Mutational analysis of a nanobody designed against a DUF2007 protein

The target was a DUF2007 domain-containing protein from Alphaproteobacteria, represented here by a sequence that may be a single domain of it.

Target sequence: MLTIIATTNPVTLSFAEAVLKSEGIESFIMDQHQSLVDGSIGIIPRRICVLNEDYEEAVAALEAAELGHEIYRD

Starting nanobody, 124 residues: QVQLQESGGGLVQAGGSLRLSCATSTHISSLYYVAWFRQAPGKEREFVAVLSIKKDRTDYANSVKNRFTISRDNAKNTVYLQMNSLKPEDTAVYYCAAATGYYSLGYPGGLANWGQGTQVTVSS

Predicted complex (target, then binder):
């Protein structure tokens, strides 16, 4: 699996996930710091991951949704 | 650039229904996505529903799933949000937004094209 979105903004997260689902692309929410979820969610990025074979299609969908600037980069 | 105008908001009793309209200045077929967001006083804007124009598919926030339906009428250049089984927690200003492929930095949800919003108030 590849990370496609990592964000602290819950609106960005929910919209990006909905865009991928509306395209029929399977997505996975990954919590990195579960012990800090309460009171820390705005500081700790949440991640959307997709299958390796879906990555290019997912990038295209997010770019068409004007989320290209939110796409994760190492 | 596309102009968006919401209408159809108002006061409704809990359990009632309301239909919002989002009129667009261009053919809907030229858009990539149309989405609804809402913002209650003192809260952050939240995602409600999205329509993929190319795939003609939809998705919804869990809080509104099975109660709200996004749809379109291409002849009228209008996207709708049918809201059934309304609850007091659905009270918010509702905004439509569209993705045309034009980048906009720093906007909530990433979209550059937003309407001015329409107030929905659900009384108990």
């Amino acid at each position: 699996m590849l990370t496609i979105i990592a964000t602290t903004n819950p609106v960005t997260l929910s919209f990006a996930e909905a865009v991928l689902k509306s395209e029929g692309i399977e997505s996975f929410i990954m919590d990195q710091h579960q012990s800090l979820v309460d009171g820390s969610i705005g500081i700790i990025p949440r991640r959307i991951c997709v299958l390796n074979e879906d990555y290019e299609e997912a990038v295209a969908a997010l770019e068409a949704a004007e989320l290209g600037h939110e796409i994760y980069r190492d | 650039q596309v102009q968006l105008q919401e209408s159809g908001g108002g006061l409704v009793q809990a359990g009632g229904s309301l239909r919002l309209s989002c009129a667009t200045s261009t053919h809907i077929s030229s858009l990539y996505y149309v989405a609804w967001f809402r913002q209650a006083p003192g809260k952050e804007r939240e995602f409600v529903a999205v329509l993929s124009i190319k795939k003609d598919r939809t998705d919804y926030a869990n809080s509104v799933k099975n109660r709200f339906t996004i749809s379109r009428d291409n002849a009228k250049n209008t996207v709708y949000l049918q809201m059934n089984s309304l609850k007091p927690e659905d009270t918010a200003v509702y905004y439509c937004a569209a993705a045309t492929g034009y980048y906009s930095l720093g906007y909530p949800g990433g979209l550059a094209n937003w309407g001015q919003g329409t107030q929905v108030t659900v009384s108990s």

The site on the target was largely helical, with a hydrophobic patch formed by Val11, Phe15, Ala18, Val19, Ala64 and Ala65, and acidic side chains at Glu23, Glu57 and Glu66. The binder covered the patch with framework residues Phe37 and Phe47 and parts of its loops, while CDR1 and CDR2 engaged target Glu23 and CDR3 engaged target Glu66. Numbering is sequential along each chain and follows no antibody scheme.

All structures and outcomes were computed, and none was confirmed by experiment. Each design was made by mutating the best binder so far, termed the parent sequence, and was compared with it.

1. Tyr32Lys+Arg57Tyr+Ala98Ser altered all three loops. Binder Tyr32 had rested on target Ala64 and Arg57 on target Ser22, while Ala98 grazed target Glu66. The design was predicted to underperform the parent sequence by a wide margin. It could not be placed reliably on the target, so no particular contact explained the loss.

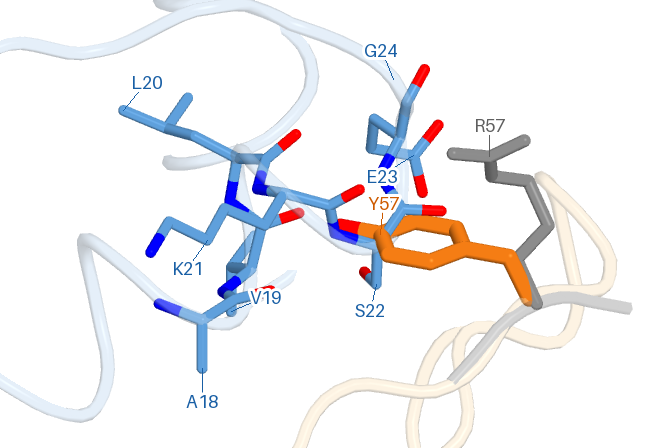
Arg57Tyr superposed near target residues Ala18 to Gly24, with the old side chain in gray, the new one in orange and the target in blue. Each close-up shows one of several predicted models, with close polar atoms joined by dashes; the discussion ignores those that don't recur across predictions.

2. In Lys55Ile+Thr58Lys+Gly106Glu, the main contact residue replaced was CDR2 Lys55, which formed salt bridges with target Glu23 and Glu57 and a hydrogen bond to the Glu23 backbone. The other two only brushed the target. The predicted outcome for binding was a steep decline. No dependable pose emerged, but removing a positive charge and adding a negative one plausibly suited this acidic site poorly.

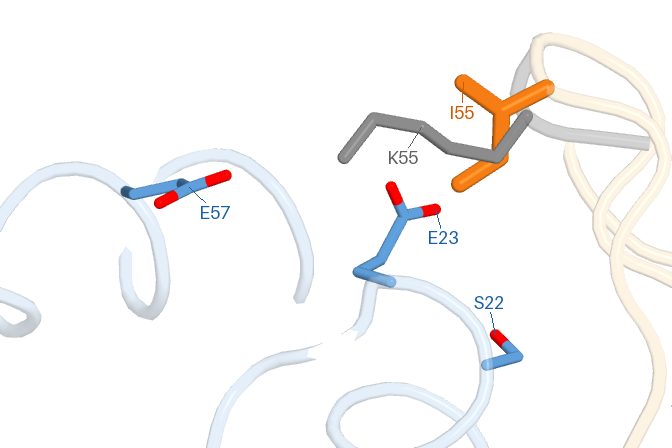
Lys55Ile with target Ser22, Glu23 and Glu57.

3. Arg57His+Tyr102Ile+Gly110Ala replaced the arginine lying against target Ser22 and two CDR3 residues in marginal contact with target Glu66. The mutations reduced predicted affinity. Binder His57 hydrogen-bonded to the Ser22 backbone, and binder Ala35 and Gly101 gained contacts with target Phe15 and Ala64, respectively. However, binder Phe47 and Val50 left Phe15, and Ser52 no longer packed against Ser22, losses that may have outweighed the gains.

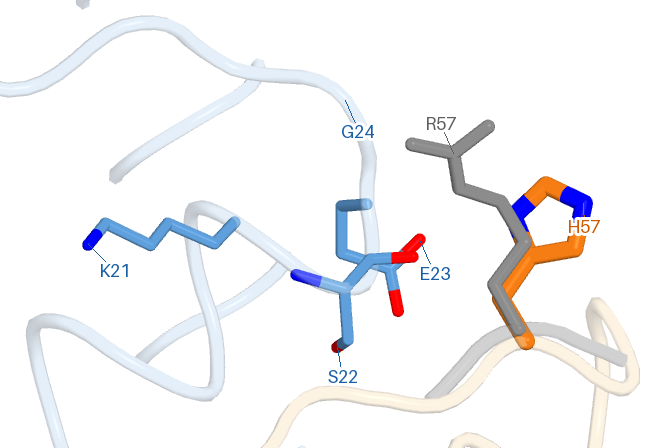
Arg57His with target Lys21, Ser22, Glu23 and Gly24.

4. Tyr102Ser+Tyr103Ser+Ser104Gly shortened consecutive CDR3 side chains that had only skimmed target Glu66, Glu63 and His69, respectively. Set against the parent sequence, the design was predicted to bind more tightly, and it became the new parent. None of the new residues held a lasting contact with the target, so contacts did not explain the gain. Shedding poorly engaged aromatic rings may have let the loop settle more easily.

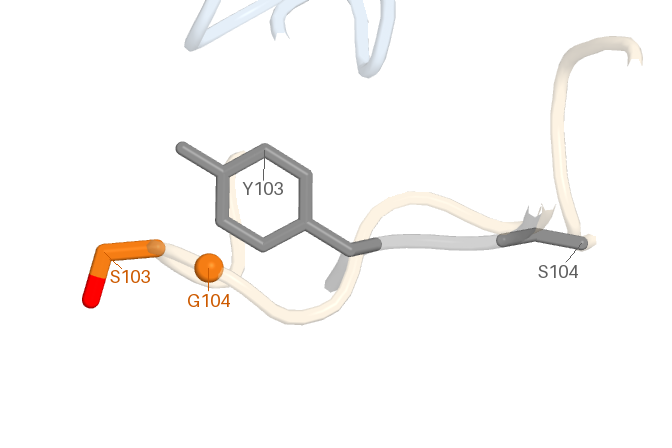
Tyr103Ser and Ser104Gly in superposition, with no target residue close enough to be drawn.

5. Tyr32Phe+Gly101Ser+Leu111Val changed two residues beside target Ala64, together with the CDR3 leucine that lay against target Phe15 and Glu66. Relative to the parent sequence, the modelled interaction was much weaker. The binder shifted, bringing Phe32 onto target Phe28, while Ser101 and Val111 made no stable contact and the framework lost its packing on target Val11 and Ser14. Valine may have been too short to replace leucine, although its effect was not isolated.

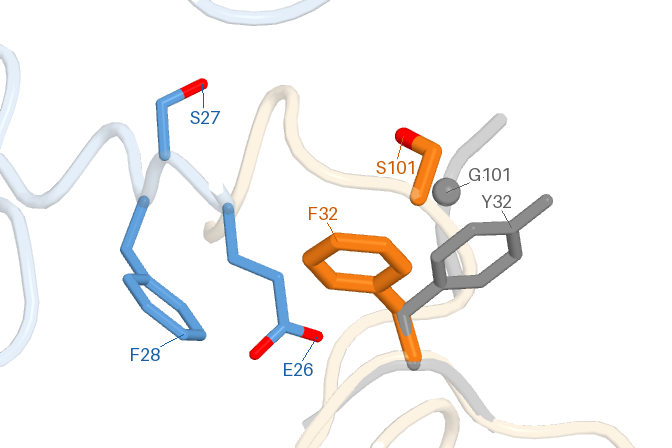
Tyr32Phe and Gly101Ser superposed near target Glu26, Ser27 and Phe28.

6. Tyr33Phe+Lys55Arg+Gly106Ala changed a non-contacting glycine and two hydrogen-bonding partners of target Glu23. Of these, CDR1 Tyr33 also packed against target Val19, Ala64 and Ala65. The prediction amounted to a large loss for binding. Binder Phe33 kept the packing and Arg55 kept the salt bridges, but neither retained its predecessor's hydrogen bond to Glu23. This suggested that precise hydrogen bonding mattered here beyond ring shape and charge.

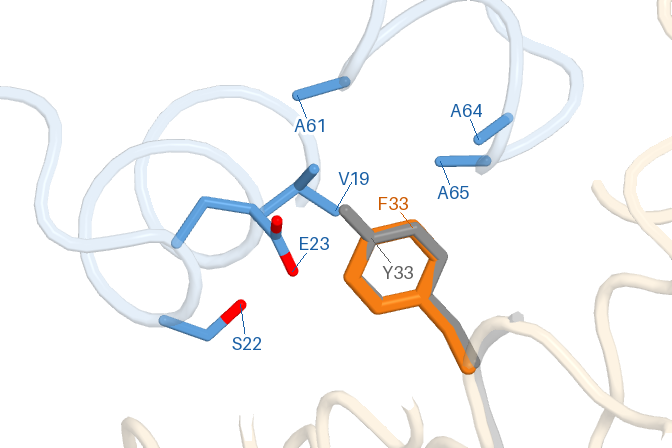
Tyr33Phe with target Val19, Glu23, Ala64 and Ala65.

7. Arg57Lys+Ala99His+Tyr107Thr replaced an arginine that, in this parent, hydrogen-bonded to the backbone of target Ser22. Binder Ala99 sat against target Ala65 and Glu66, whereas Tyr107 had no regular partner. The design was predicted to fall far short of the parent sequence. Its pose was uncertain, though histidine may have been too bulky for the space that alanine occupied.

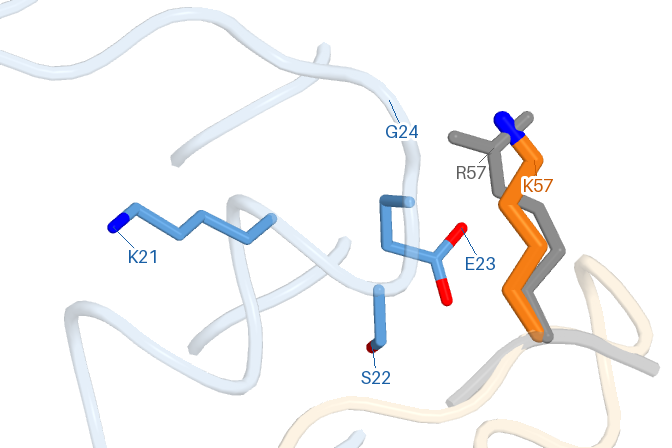
Arg57Lys superposed near target Lys21, Ser22, Glu23 and Gly24.

8. Thr58Lys+Pro108Gln+Leu111Trp enlarged the leucine on target Phe15 and Glu66 and changed two residues at the fringes of target Ser22 and His69. The result was a sharp decline in computed binding. Binder Trp111 still reached Phe15 but not Glu66, and the backbone of neighbouring Ala112 lost its hydrogen bond to that glutamate. The larger ring may have displaced this end of CDR3.

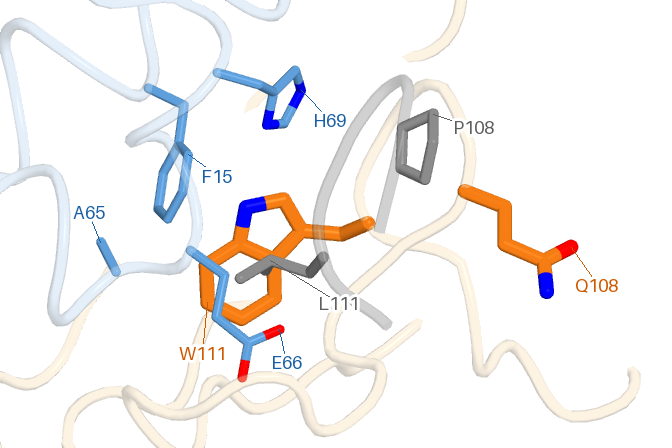
Leu111Trp and Pro108Gln with target Phe15, Ala65, Glu66 and His69.

9. Tyr33Leu+Thr100Ser+Tyr107Ser removed the tyrosine bonded to target Glu23, a threonine whose backbone and side chain both bonded to target Glu66, and an unengaged tyrosine. The mutations greatly reduced predicted affinity. Binder Leu33 packed against target Phe15 and Ala65, and Ser100 scarcely reached Glu66. Binder Tyr32 took up a hydrogen bond to Glu23, but Lys55 lost its salt bridge there, so weakened anchoring at both glutamates was a likely cause.

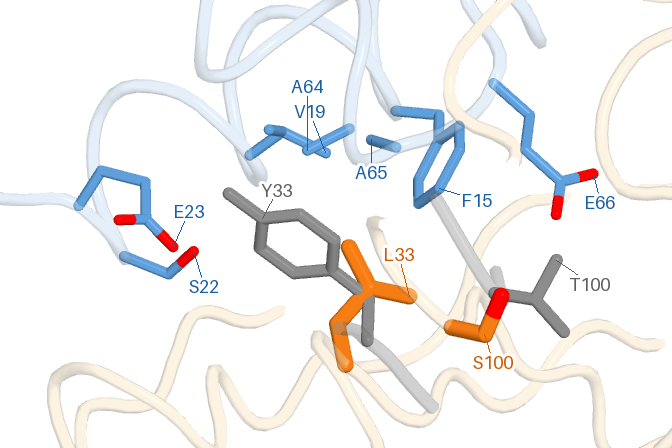
Tyr33Leu and Thr100Ser with target Phe15, Glu23, Ala65 and Glu66.

10. Ala98Met+Gly110Ser+Leu111Phe added bulk at three CDR3 positions near target Glu66, of which only Leu111 had been well packed. Compared with the parent sequence, the design was expected to bind far more weakly. It adopted a different pose, with binder Ser110 bonded to the backbone of target Ile29 and Phe111 lying on target Phe28 and Met30. The larger residues may not have fitted the original arrangement.

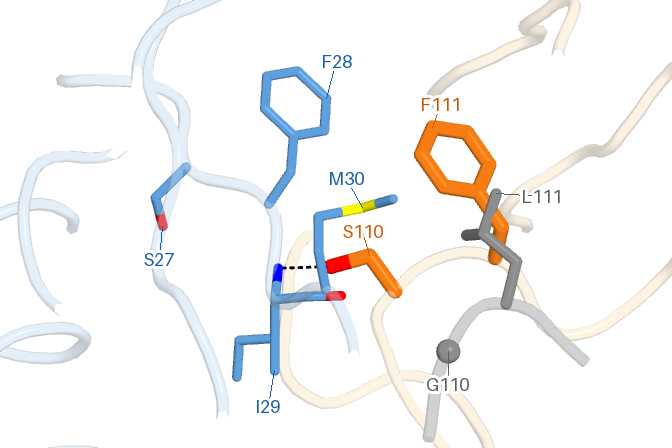
Leu111Phe and Gly110Ser superposed near target Ser27, Phe28, Ile29 and Met30.

11. Gly101Tyr+Tyr107Phe+Gly110Lys changed the unengaged tyrosine and placed large side chains on two glycines that lightly touched target Glu66. These mutations made the predicted interaction much weaker than that of the parent sequence. No reliable pose was found, but the glycines may have provided clearance or backbone conformations that CDR3 needed.

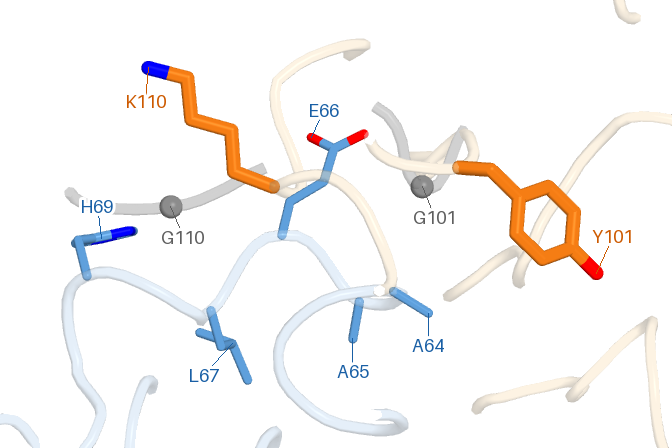
Gly110Lys and Gly101Tyr superposed near target Ala64, Glu66, Leu67 and His69.

12. Val50Ile+Ala98Lys+Gly101Asn extended the CDR2 valine seated on target Phe15 and Ala18, along with two small residues bordering target Glu66. On the computed evidence, this was a major loss for binding. The binder's position was unresolved, leaving crowding of a closely fitted surface as only a possible explanation.

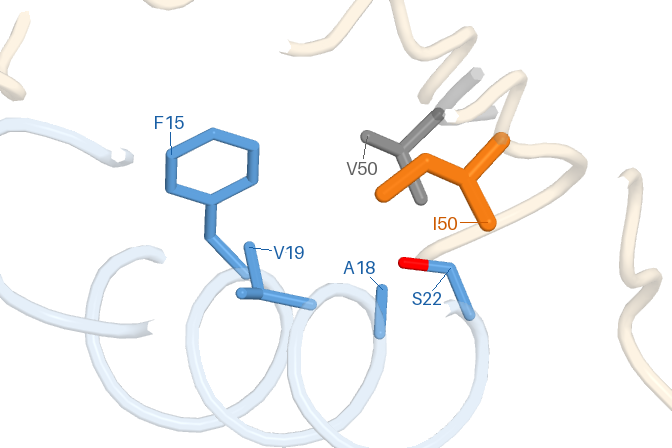
Val50Ile with target Phe15, Ala18, Val19 and Ser22.

13. Tyr33Asn+Gly110Asn+Leu111Phe replaced the tyrosine spanning target Val19, Glu23, Ala64 and Ala65, the leucine on target Phe15 and Glu66, and the adjacent glycine. In predicted binding, the design badly underperformed the parent sequence. New contacts could not be assigned with confidence, although a small polar asparagine seemed unlikely to reproduce the packing of the tyrosine ring.

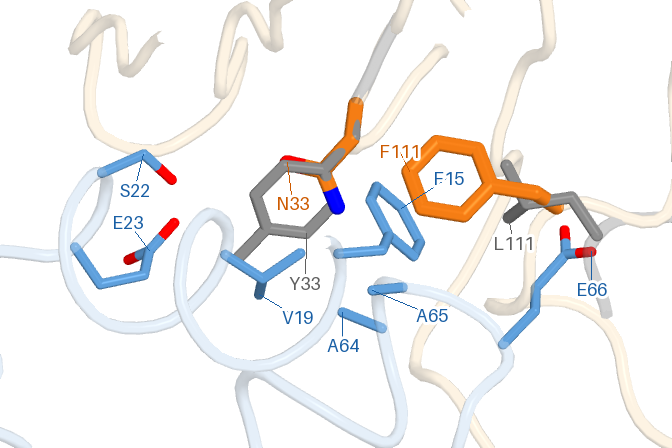
Tyr33Asn and Leu111Phe superposed near target Phe15, Val19, Glu23 and Glu66.

14. Tyr32Trp+Asp59Asn+Gly101Leu enlarged two residues next to target Ala64 and neutralized the CDR2 aspartate that lay against target Ala18 and Lys21. The modelled outcome was a severe decline in binding. No trustworthy pose was obtained. Crowding near Ala64 and the loss of a negative charge beside Lys21 were both plausible contributors.

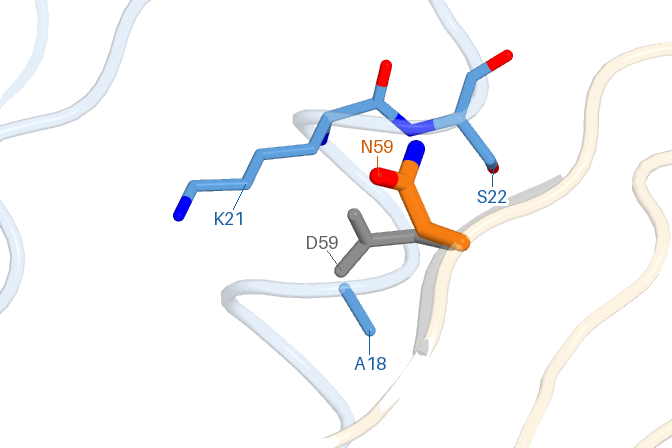
Asp59Asn superposed near target Ala18, Lys21 and Ser22.

15. Leu105Asp+Tyr107Gly+Pro108Gly altered the middle of CDR3, where Leu105 and Tyr107 had no persistent target contact and Pro108 just reached target His69. The mutations enhanced predicted affinity, and the design became the parent sequence. Binder Asp105 and Gly107 remained unengaged and Gly108 only grazed target Val11, so direct contacts offered little explanation. A more flexible loop with less unused hydrophobic surface may have been easier to accommodate.

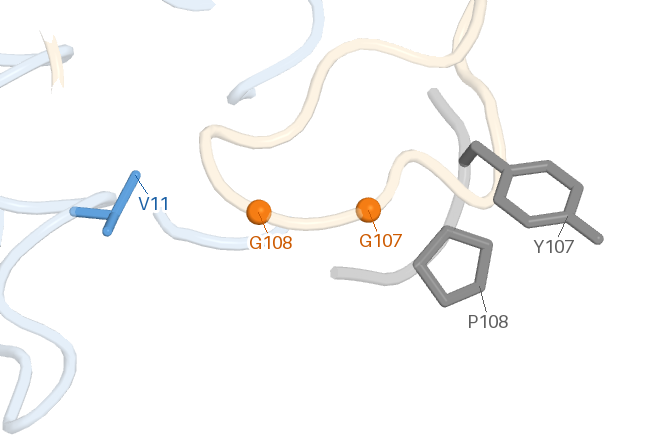
Pro108Gly and Tyr107Gly superposed near target Val11.

16. Tyr33Val+Thr100Phe+Gly110Asp removed the hydroxyl groups bonded to target Glu23 and Glu66 and replaced a glycine close to target Glu66, Leu67 and His69. Against the new parent sequence, the design was predicted to bind much less tightly. It docked differently, with binder Val33 on target Phe28, Asp110 in a salt bridge with target Arg46, and Phe100 disengaged. Lost hydrogen bonds and repulsion from Glu66 could both have disfavoured the original pose.

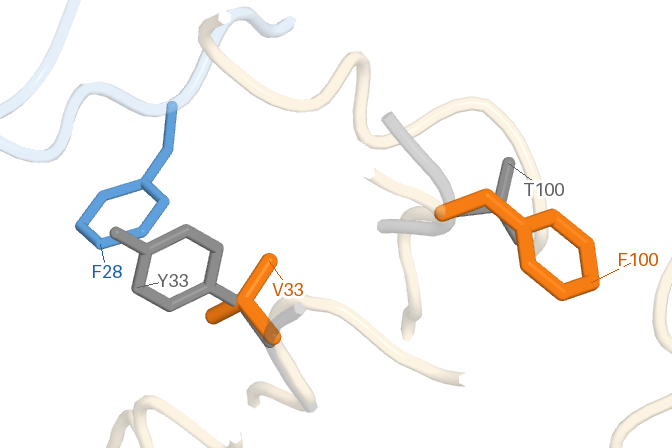
Tyr33Val and Thr100Phe superposed near target Phe28.

17. Tyr33Leu+Asp59Glu+Ala99Gly changed the tyrosine at target Glu23, the aspartate on target Ala18 and Lys21, and the alanine on target Ala65 and Glu66. Relative to the parent sequence, the computed interaction was far weaker. Binder Leu33 retained only Ala65, Gly99 hardly met Glu66, and Val50 lost target Phe15. Binder Glu59 additionally reached target Ser22 and Tyr32 bonded to Glu23, but these gains apparently did not offset the thinner hydrophobic packing.

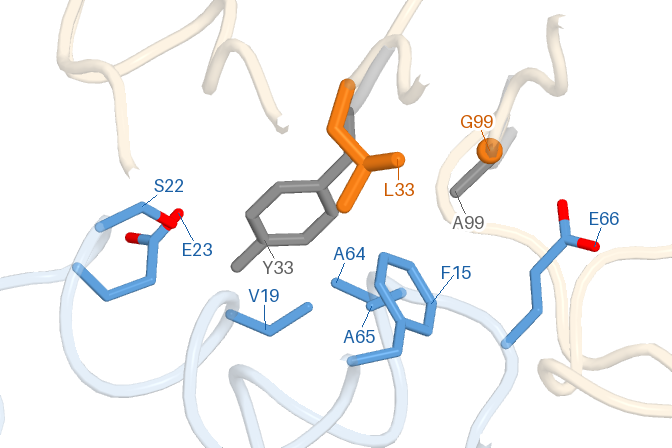
Tyr33Leu and Ala99Gly with target Phe15, Val19, Glu23, Ala65 and Glu66.

18. Gly101Ser+Ser102Lys+Gly109Tyr changed two residues skirting target Glu66 and a glycine in faint contact with target Val11, Thr12, Phe15 and Leu67. The prediction pointed to a heavy loss for binding. Binder Lys102 gained packing on target Ala64 and Tyr109 on Val11, yet binder Leu111 came away from Glu66. The added side chains may have made their contacts at the expense of the loop's existing fit.

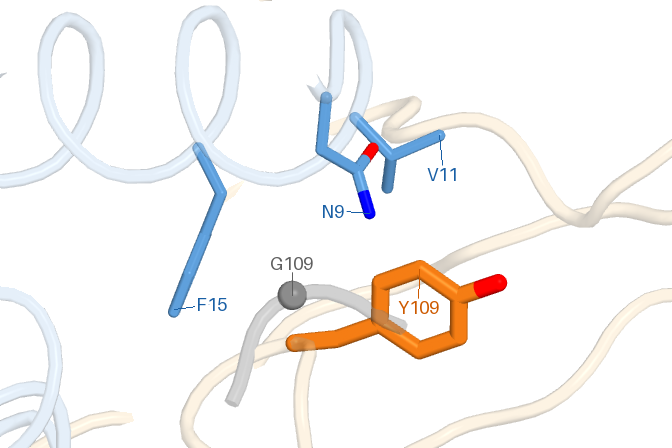
Gly109Tyr with target Asn9, Val11 and Phe15.

The best design overall was design 15, which carried Tyr102Ser+Tyr103Ser+Ser104Gly together with Leu105Asp+Tyr107Gly+Pro108Gly. Its predicted binding was far better than that of the starting nanobody, and its confidently modelled interface preserved the original contacts.

Final sequence: QVQLQESGGGLVQAGGSLRLSCATSTHISSLYYVAWFRQAPGKEREFVAVLSIKKDRTDYANSVKNRFTISRDNAKNTVYLQMNSLKPEDTAVYYCAAATGSSGDGGGGGLANWGQGTQVTVSS

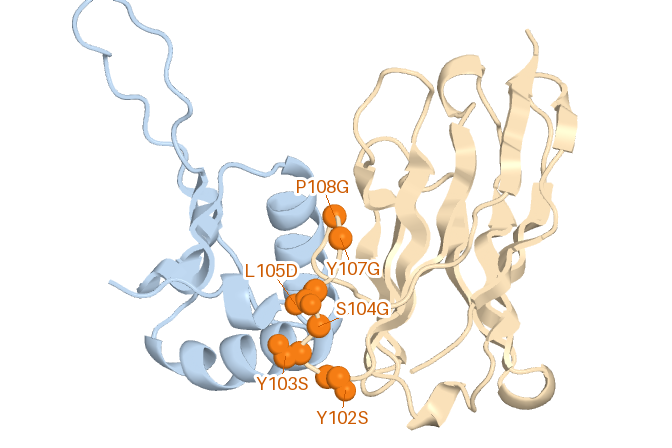
The whole final complex, with the target in pale blue, the binder in pale orange and the side chains that differ from the start as orange spheres.

The predictions favoured a binder that covered the target's hydrophobic patch and hydrogen-bonded to the flanking glutamates. Because mutations were always combined, the preference at each position remained an inference. Binder Phe37, Phe47, Val50 and Leu111 supplied hydrophobic side chains around target Phe15, although the two phenylalanines were never varied. Target Glu23 was best served by tyrosine at binder position 33, offering both a ring and a hydroxyl, and lysine at 55, supported by Ser52. Target Glu66 was held by the hydroxyl of binder Thr100 and the backbones of Thr100 and Ala112, with the small Ala99 alongside. Binder Tyr32, Arg57 and Asp59 completed the rim.

The predictions also favoured small or polar residues in the largely unengaged stretch of CDR3 from 102 to 108. They disfavoured designs that replaced binder Tyr33, Lys55 or Leu111, even conservatively, or that enlarged Ala98, Gly101 or Gly110 close to target Glu66.